Our target is a YCII-related domain-containing protein from Bacillales: MLFMIIVKASKNSEAGNLPSQELREAMSTYNEELVKAGVRVMAKGLHPSSNGVRLSYPKPGEKPVVTDGPFSETNELIAGFILIDVKSREEAIEWAKRMPDPQGFGEGQIELRQVIEFPE

Our starting binder is a nanobody: QVQLQESGGGLVQPGGSLRLSCAASGFTFSQYGVSWVRQAPGEGREWVSTIGIIIGVAYYADSVKGRFTIARDNVKNTLYLLMDSLKSDDTAVYYCARWEPGSSEYKYWGQGTQVTVSS

Co-folded model of the target and the binder:
């Protein structure tokens, strides 16, 4: 079963401010454990939304509206993700609970979502 | 009972190739992460490679990337390590070890197979 652990953006991550060295090292150790368990498919950070482009489709059948970043409402943005492949939803939740604070500054937030797979 | 048994080690010249095998019983490789881990004389254990339990995404230590290939045969319940372009610092006992989620450790180990790279 594929799950995505989504790291939410924060004011500090949008500004390019890294977490403490201790938190970065803890995240590195966490990623190594995912690999050794055979459950990590992919893990990537994203650049701040200032590098991003948003396409919106407000009118059916028409060309999208294009907006350059940066975008407001940082808690609706993604700073990175880890894709994991596990035996059950319970396992995915246990892995998510083990993740150290990915952002620091009292701003850390993650969301766990199951990936749609074909054929199931 | 969980058992892991390595084979295929030997003496090889620098630049040579070997294929290691790890036969498993008491579980399947689709259930647990199993890694190749090596120990050089006088050194600690070094993780070498792991393959994903469902989607076979392979991961390698930087020291072996591009030279070693991990593979899995779920029908034979066997894990492989194909080693090419061997160097003297690849000399080690090679183990396969099963990772135990929740305890953050390798709980089950094979007895190891010796790989010696010498001119």
């Amino acid at each position: 079963m594929l799950f995505m652990i989504i790291v939410k953006a924060s004011k500090n991550s949008e500004a390019g401010n890294l977490p403490s060295q201790e938190l970065r090292e803890a995240m590195s150790t966490y990623n190594e454990e995912l690999v050794k368990a055979g459950v990590r498919v992919m893990a990537k950070g994203l650049h701040p939304s200032s590098n991003g482009v948003r396409l919106s489709y407000p009118k059916p059948g028409e060309k999208p509206v294009v907006t350059d970043g940066p975008f407001s409402e940082t808690n609706e943005l993604i700073a990175g993700f880890i894709l994991i492949d596990v035996k059950s939803r319970e396992e995915a939740i246990e892995w998510a609970k083990r993740m150290p604070d990915p952002q620091g500054f009292g701003e850390g937030q993650i969301e766990l979502r199951q990936v749609i797979e074909f054929p199931e | 009972q969980v058992q892991l048994q390595e084979s295929g080690g030997g003496l090889v010249q620098p630049g040579g190739s070997l294929r290691l095998s790890c036969a498993a019983s008491g579980f399947t490789f689709s259930q647990y992460g199993v890694s190749w881990v090596r120990q050089a004389p006088g050194e600690g254990r070094e993780w070498v490679s792991t393959i994903g339990i469902i989607i076979g995404v392979a991961y390698y230590a930087d020291s072996v990337k591009g030279r070693f290939t991990i593979a899995r045969d779920n029908v034979k319940n066997t894990l492989y390590l194909l080693m090419d372009s061997l160097k003297s610092d690849d000399t080690a006992v090679y183990y396969c070890a099963r990772w135990e989620p929740g305890s953050s450790e390798y709980k089950y180990w094979g007895q190891g197979t010796q790989v010696t790279v010498s001119s």

The site takes in the target's helical residues Glu33, Val35, Lys36 and Ala37, the loop from Gly38 to Arg40, and strand residues including Val41 and Asp85. Lys87, Glu91, Arg98 and Glu117 add further charges. Numbering is sequential along each chain and follows no antibody scheme. Every structure and binding effect here comes from computation, not measurement. We compare each mutant with the working design, the best one so far.

## Mutant 1: S104F

We begin in the binder's CDR3, where Ser104 hydrogen-bonds to target Arg98. With S104F, predicted affinity comes out far behind the working design. No reliable pose emerges, but a bulky ring unable to replace that bond is a plausible cause.

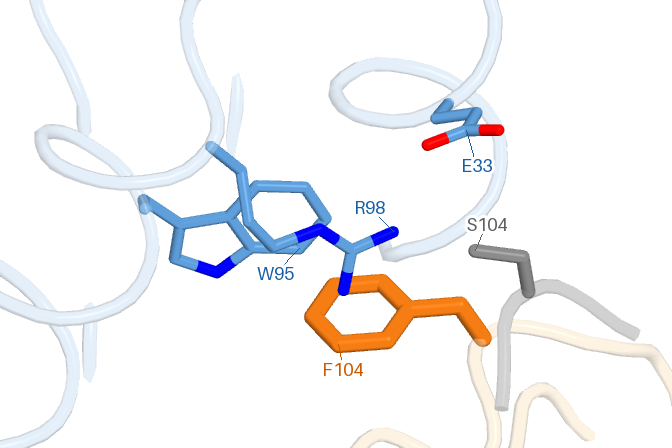
S104F on the earlier pose, with the old side chain gray, the new one orange, and target Glu33, Trp95 and Arg98 blue. These views use one predicted model apiece and draw its polar contacts as dashes; the text goes by what most predictions agree on, which may be fewer bonds.

## Mutant 2: Y106F

In the same loop, Tyr106 rests against target Lys36, and Y106F removes only its hydroxyl. The computed outcome is a large loss. The mutant cannot be placed with confidence, so we can only infer that the hydroxyl matters; the starting contacts don't show why.

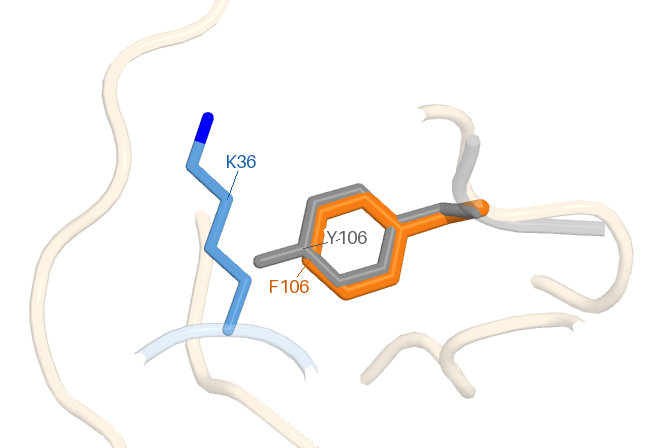
Y106F laid onto the earlier pose, beside target Lys36.

## Mutant 3: G52Q

Gly52, in CDR2, just grazes target Gly38. Against the working design, G52Q is predicted to lose heavily on binding. The pose is uncertain, but there is probably no room for glutamine so near the target's loop.

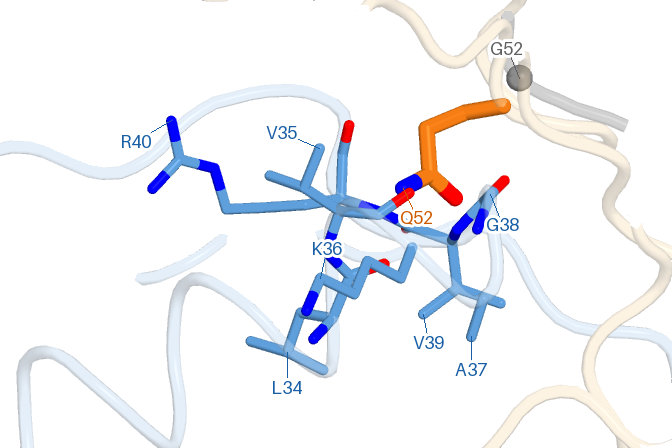
G52Q on the earlier pose, with target Leu34 through Arg40.

## Mutant 4: Y106D

Y106D swaps the binder's ring against target Lys36 for a short acid. The interface is expected to become much weaker, and no dependable pose results. Apparently an opposite charge near lysine cannot stand in for tyrosine.

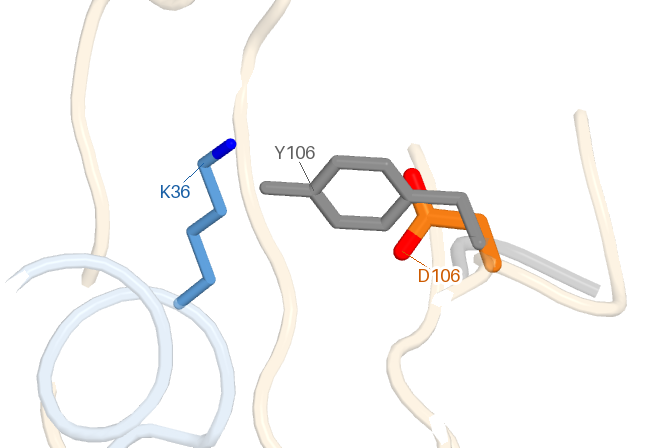
Y106D on the earlier pose, next to target Lys36.

## Mutant 5: G33M

In CDR1, Gly33 lightly brushes target Lys36, Ala37 and Gly38. The G33M mutant, modelled with the target, seems a far weaker binder. Its placement is unresolved; methionine may prevent the close approach that glycine allows.

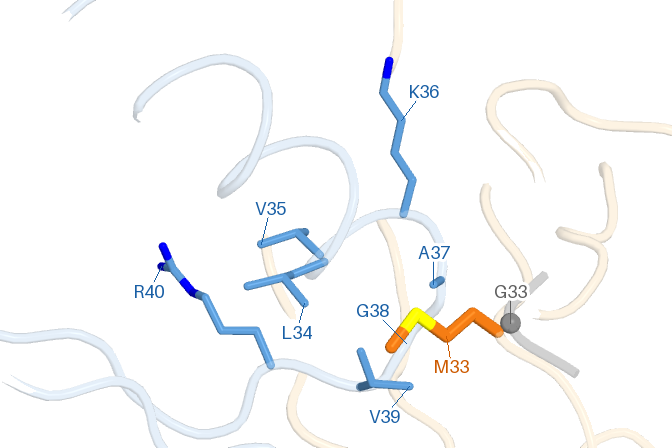
G33M on the earlier pose, with target Leu34 through Arg40.

## Mutant 6: W99R

Trp99, in CDR3, lies across target Glu33, Lys36 and Ala37. With W99R, predicted affinity falls far behind. We have no trustworthy pose, but flexible arginine presumably covers this helix less well than a broad ring.

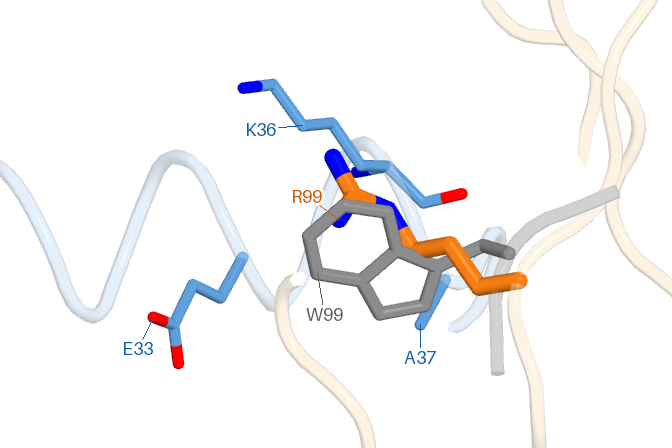
W99R on the earlier pose, with target Glu33, Lys36 and Ala37.

## Mutant 7: I53Q

Ile53, in CDR2, sits against target Gly38, and their backbones share a hydrogen bond. The computed outcome of I53Q is essentially no change, so we keep isoleucine. Gln53 instead contacts target Asp85 and Val86, bonding to the Asp85 backbone, while other contacts shift. The gains and losses seem to cancel.

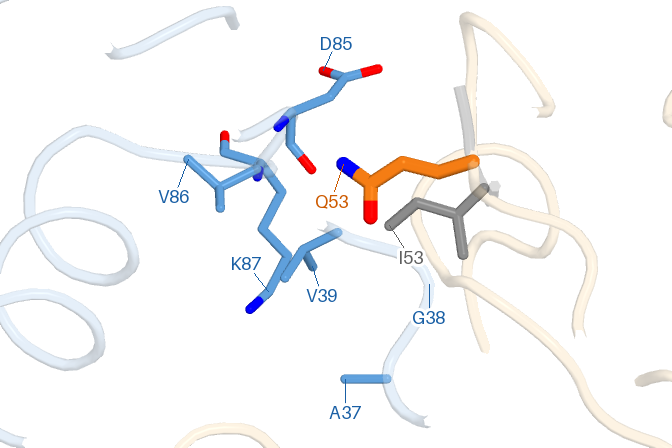
I53Q among target Ala37 to Val39 and Asp85 to Lys87.

## Mutant 8: Y59I

Tyr59, also in CDR2, leans on target Val35 and Arg40 and hydrogen-bonds to the backbone of Arg40 and Val41. Y59I is predicted to lose badly on binding. No clear pose survives, and since ring and hydroxyl go together, this mutation cannot separate their roles.

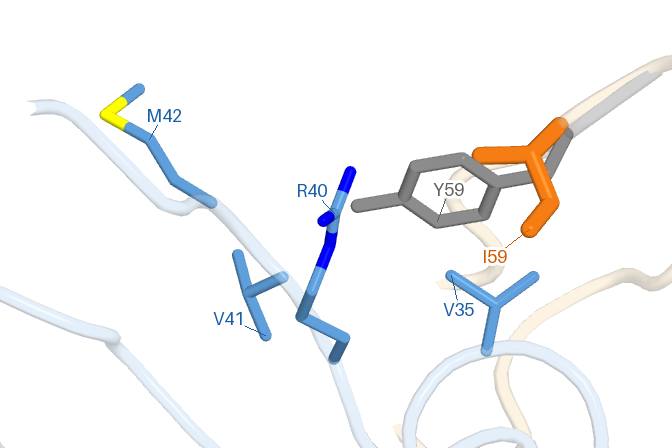
Y59I on the earlier pose, with target Val35, Arg40, Val41 and Met42.

## Mutant 9: I53R

We return to the binder's Ile53, against target Gly38. Under I53R, the interface is expected to become stronger, and this becomes our working design.

Arg53 forms a salt bridge with target Asp85, packs against it, and bonds to the Val86 backbone. Elsewhere, binder Tyr32 meets target Lys87 as binder Gln31 lets go, binder Ser35 bonds to the target's Lys36 backbone, and binder Trp99 reaches target Trp95. Glutamine brings those same shifts without a gain, which points to the positive charge as the likely difference.

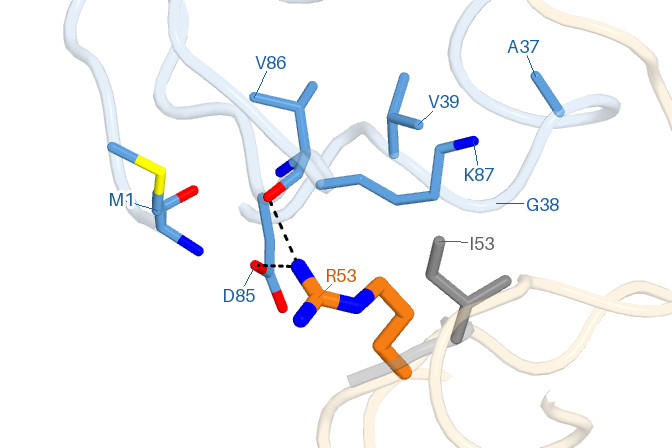
I53R with target Gly38, Asp85, Val86 and their neighbours.

## Mutant 10: Y106N

In this working design, Tyr106 both touches target Lys36 and hydrogen-bonds to its backbone. The modelled Y106N mutant seems a much weaker binder, with no convincing pose. Since phenylalanine and aspartate also fare poorly, the position probably needs ring and hydroxyl together.

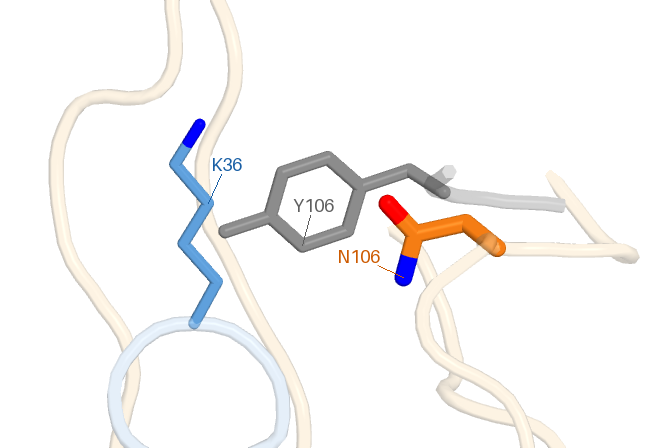
Y106N beside target Lys36.

## Mutant 11: W99D

The binder's Trp99 now spans target Glu33, Lys36, Ala37 and Trp95. With W99D, predicted affinity comes out far behind. The complex is too uncertain to read, but aspartate offers little packing surface and may be repelled by Glu33.

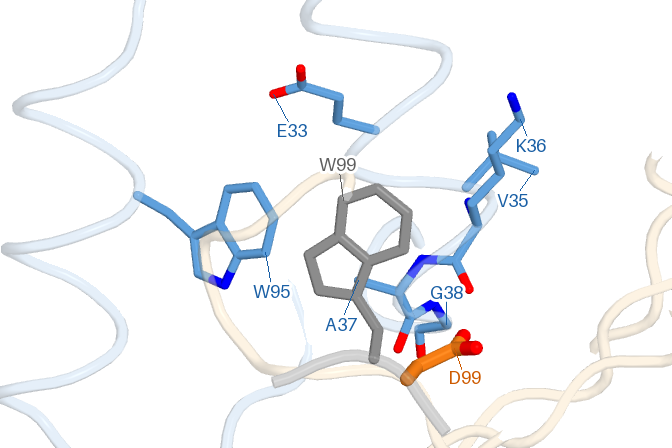
W99D on the earlier pose, with target Glu33, Val35 to Gly38 and Trp95.

## Mutant 12: I54R

Ile54, in CDR2, holds a hydrocarbon side chain against target Asp85. The computed outcome of I54R is an improvement, and we carry it forward with I53R. Arg54 keeps that packing and adds salt bridges to target Asp85 and Glu117, although binder Arg53 stops packing against Asp85. A long, positive side chain appears to suit this acidic patch.

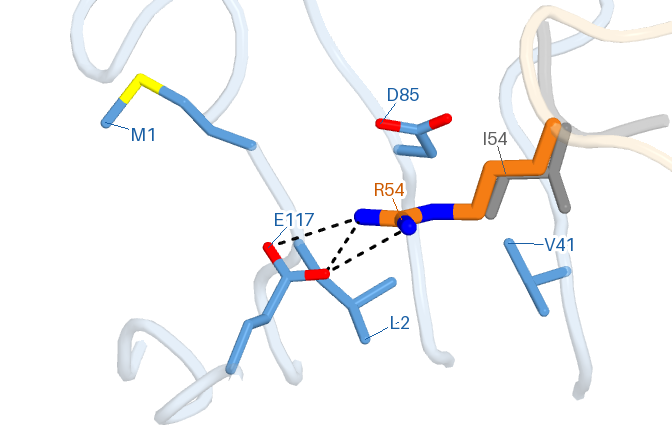
I54R with target Met1, Leu2, Val41, Asp85 and Glu117.

## Mutant 13: W99R

With both arginines in place, W99R again replaces the ring covering target Glu33, Lys36, Ala37 and Trp95. It is predicted to lose by a wide margin.

This time we can read the contacts. Arg99 makes a salt bridge with Glu33 and still touches Lys36 and Ala37, but leaves Trp95. Among other rearrangements, binder Ser35 loses its bond to target Lys36, and binder Tyr106 its packing there. So a new salt bridge seemingly cannot repay the loss of the ring and the contacts around it.

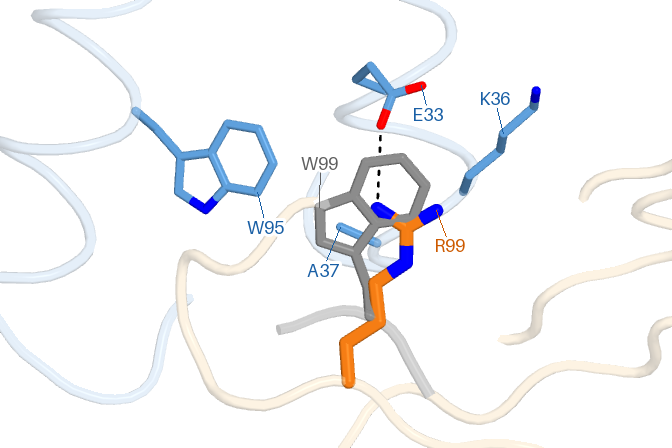
W99R with target Glu33, Lys36, Ala37 and Trp95.

## Mutant 14: Y59F

Y59F takes the hydroxyl from binder Tyr59, which bonds to the target backbone at Arg40 and Val41. The interface is expected to be about as strong as before, so tyrosine stays. Phe59 loses those bonds but still rests on target Val35 and Arg40. Set beside Y59I, this suggests that the ring does most of the work.

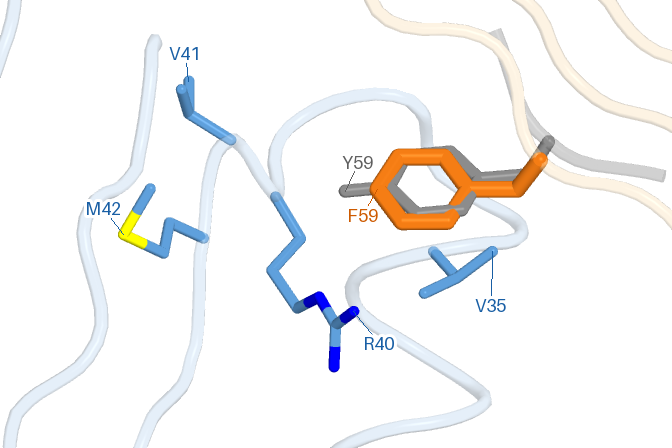
Y59F with target Val35, Arg40, Val41 and Met42.

## Mutant 15: F29L

Phe29, in CDR1, makes no lasting contact with the target. The F29L mutant, modelled in complex, seems a stronger binder, and we keep it.

Leu29 has no steady contact either, but other residues shift. Binder Gly33 and Arg53 gain hydrogen bonds to the target's Ala37 backbone, and the Arg53 backbone pairs with target Gly38. Meanwhile binder Tyr32, Ser35 and Trp47 give up contacts with target Lys87, Lys36 and Val35, respectively. The effect is presumably indirect, perhaps a resettling of the loops.

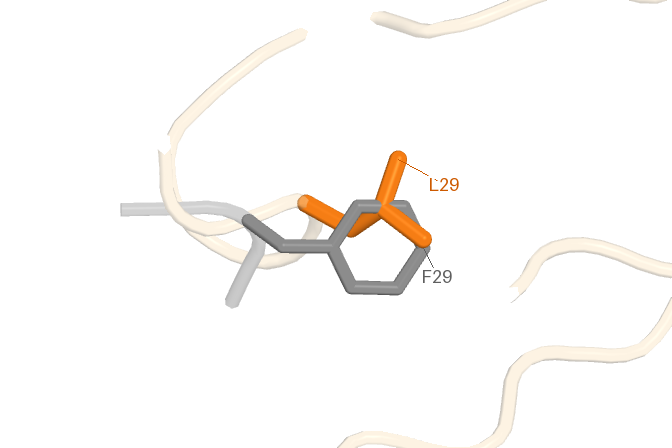
F29L, with the old binder laid onto the new pose and no target residue near enough to draw.

## Mutant 16: G33L

The binder's Gly33 now bonds backbone to backbone with target Ala37. With G33L, predicted affinity comes out far behind the working design, and the pose is unreliable. As with methionine, a large side chain probably crowds the end of the helix.

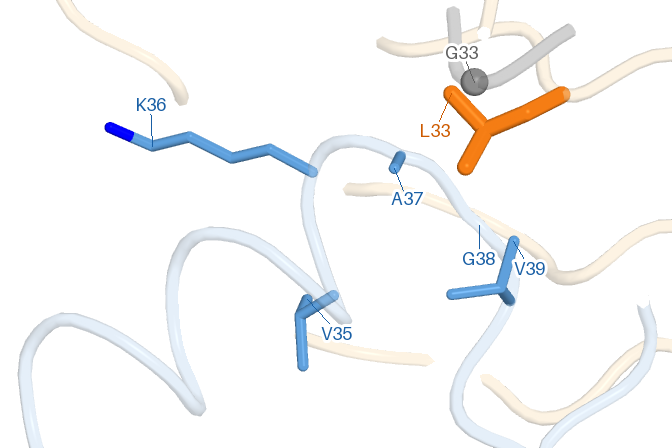
G33L with target Val35 through Val39.

## What this target wants

The best design carries F29L/I53R/I54R: QVQLQESGGGLVQPGGSLRLSCAASGFTLSQYGVSWVRQAPGEGREWVSTIGRRIGVAYYADSVKGRFTIARDNVKNTLYLLMDSLKSDDTAVYYCARWEPGSSEYKYWGQGTQVTVSS

It is predicted to bind far better than the start, with moderate confidence in the modelled interface.

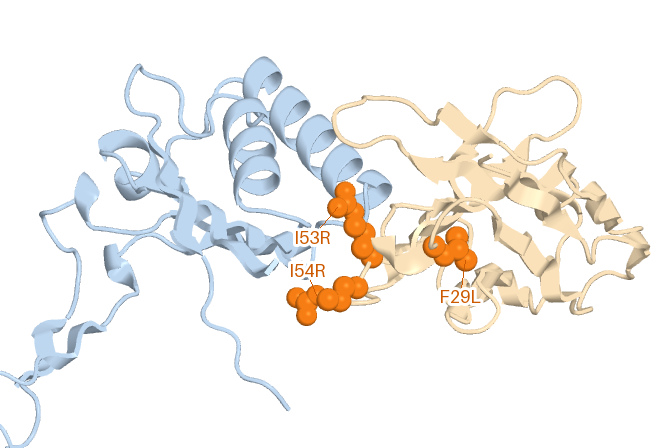
The whole final complex, target pale blue and binder pale orange, with the F29L/I53R/I54R side chains as orange spheres.

So what do the predictions favor? First, arginine at binder positions 53 and 54, facing the target's acids. In the final model, Arg54 bridges to target Asp85 and Glu117, while Arg53 now pairs with target Glu91 and lies along Ala37 to Val39.

Second, they favor aromatic rings over the helix and loop: tryptophan at binder position 99, tyrosine at 106, and either tyrosine or phenylalanine at 59. Binder Trp47, Thr50, Ile55 and Val57 add packing, though no mutant tests them. Away from direct contact, leucine is preferred to phenylalanine at 29.

Third, they favor keeping the binder's small residues: glycine at 33 and 52, and serine at 104. They warn against bulk at those positions, and against trading the rings at 99 or 106 for a charge, even when an opposite charge on the target lies close by.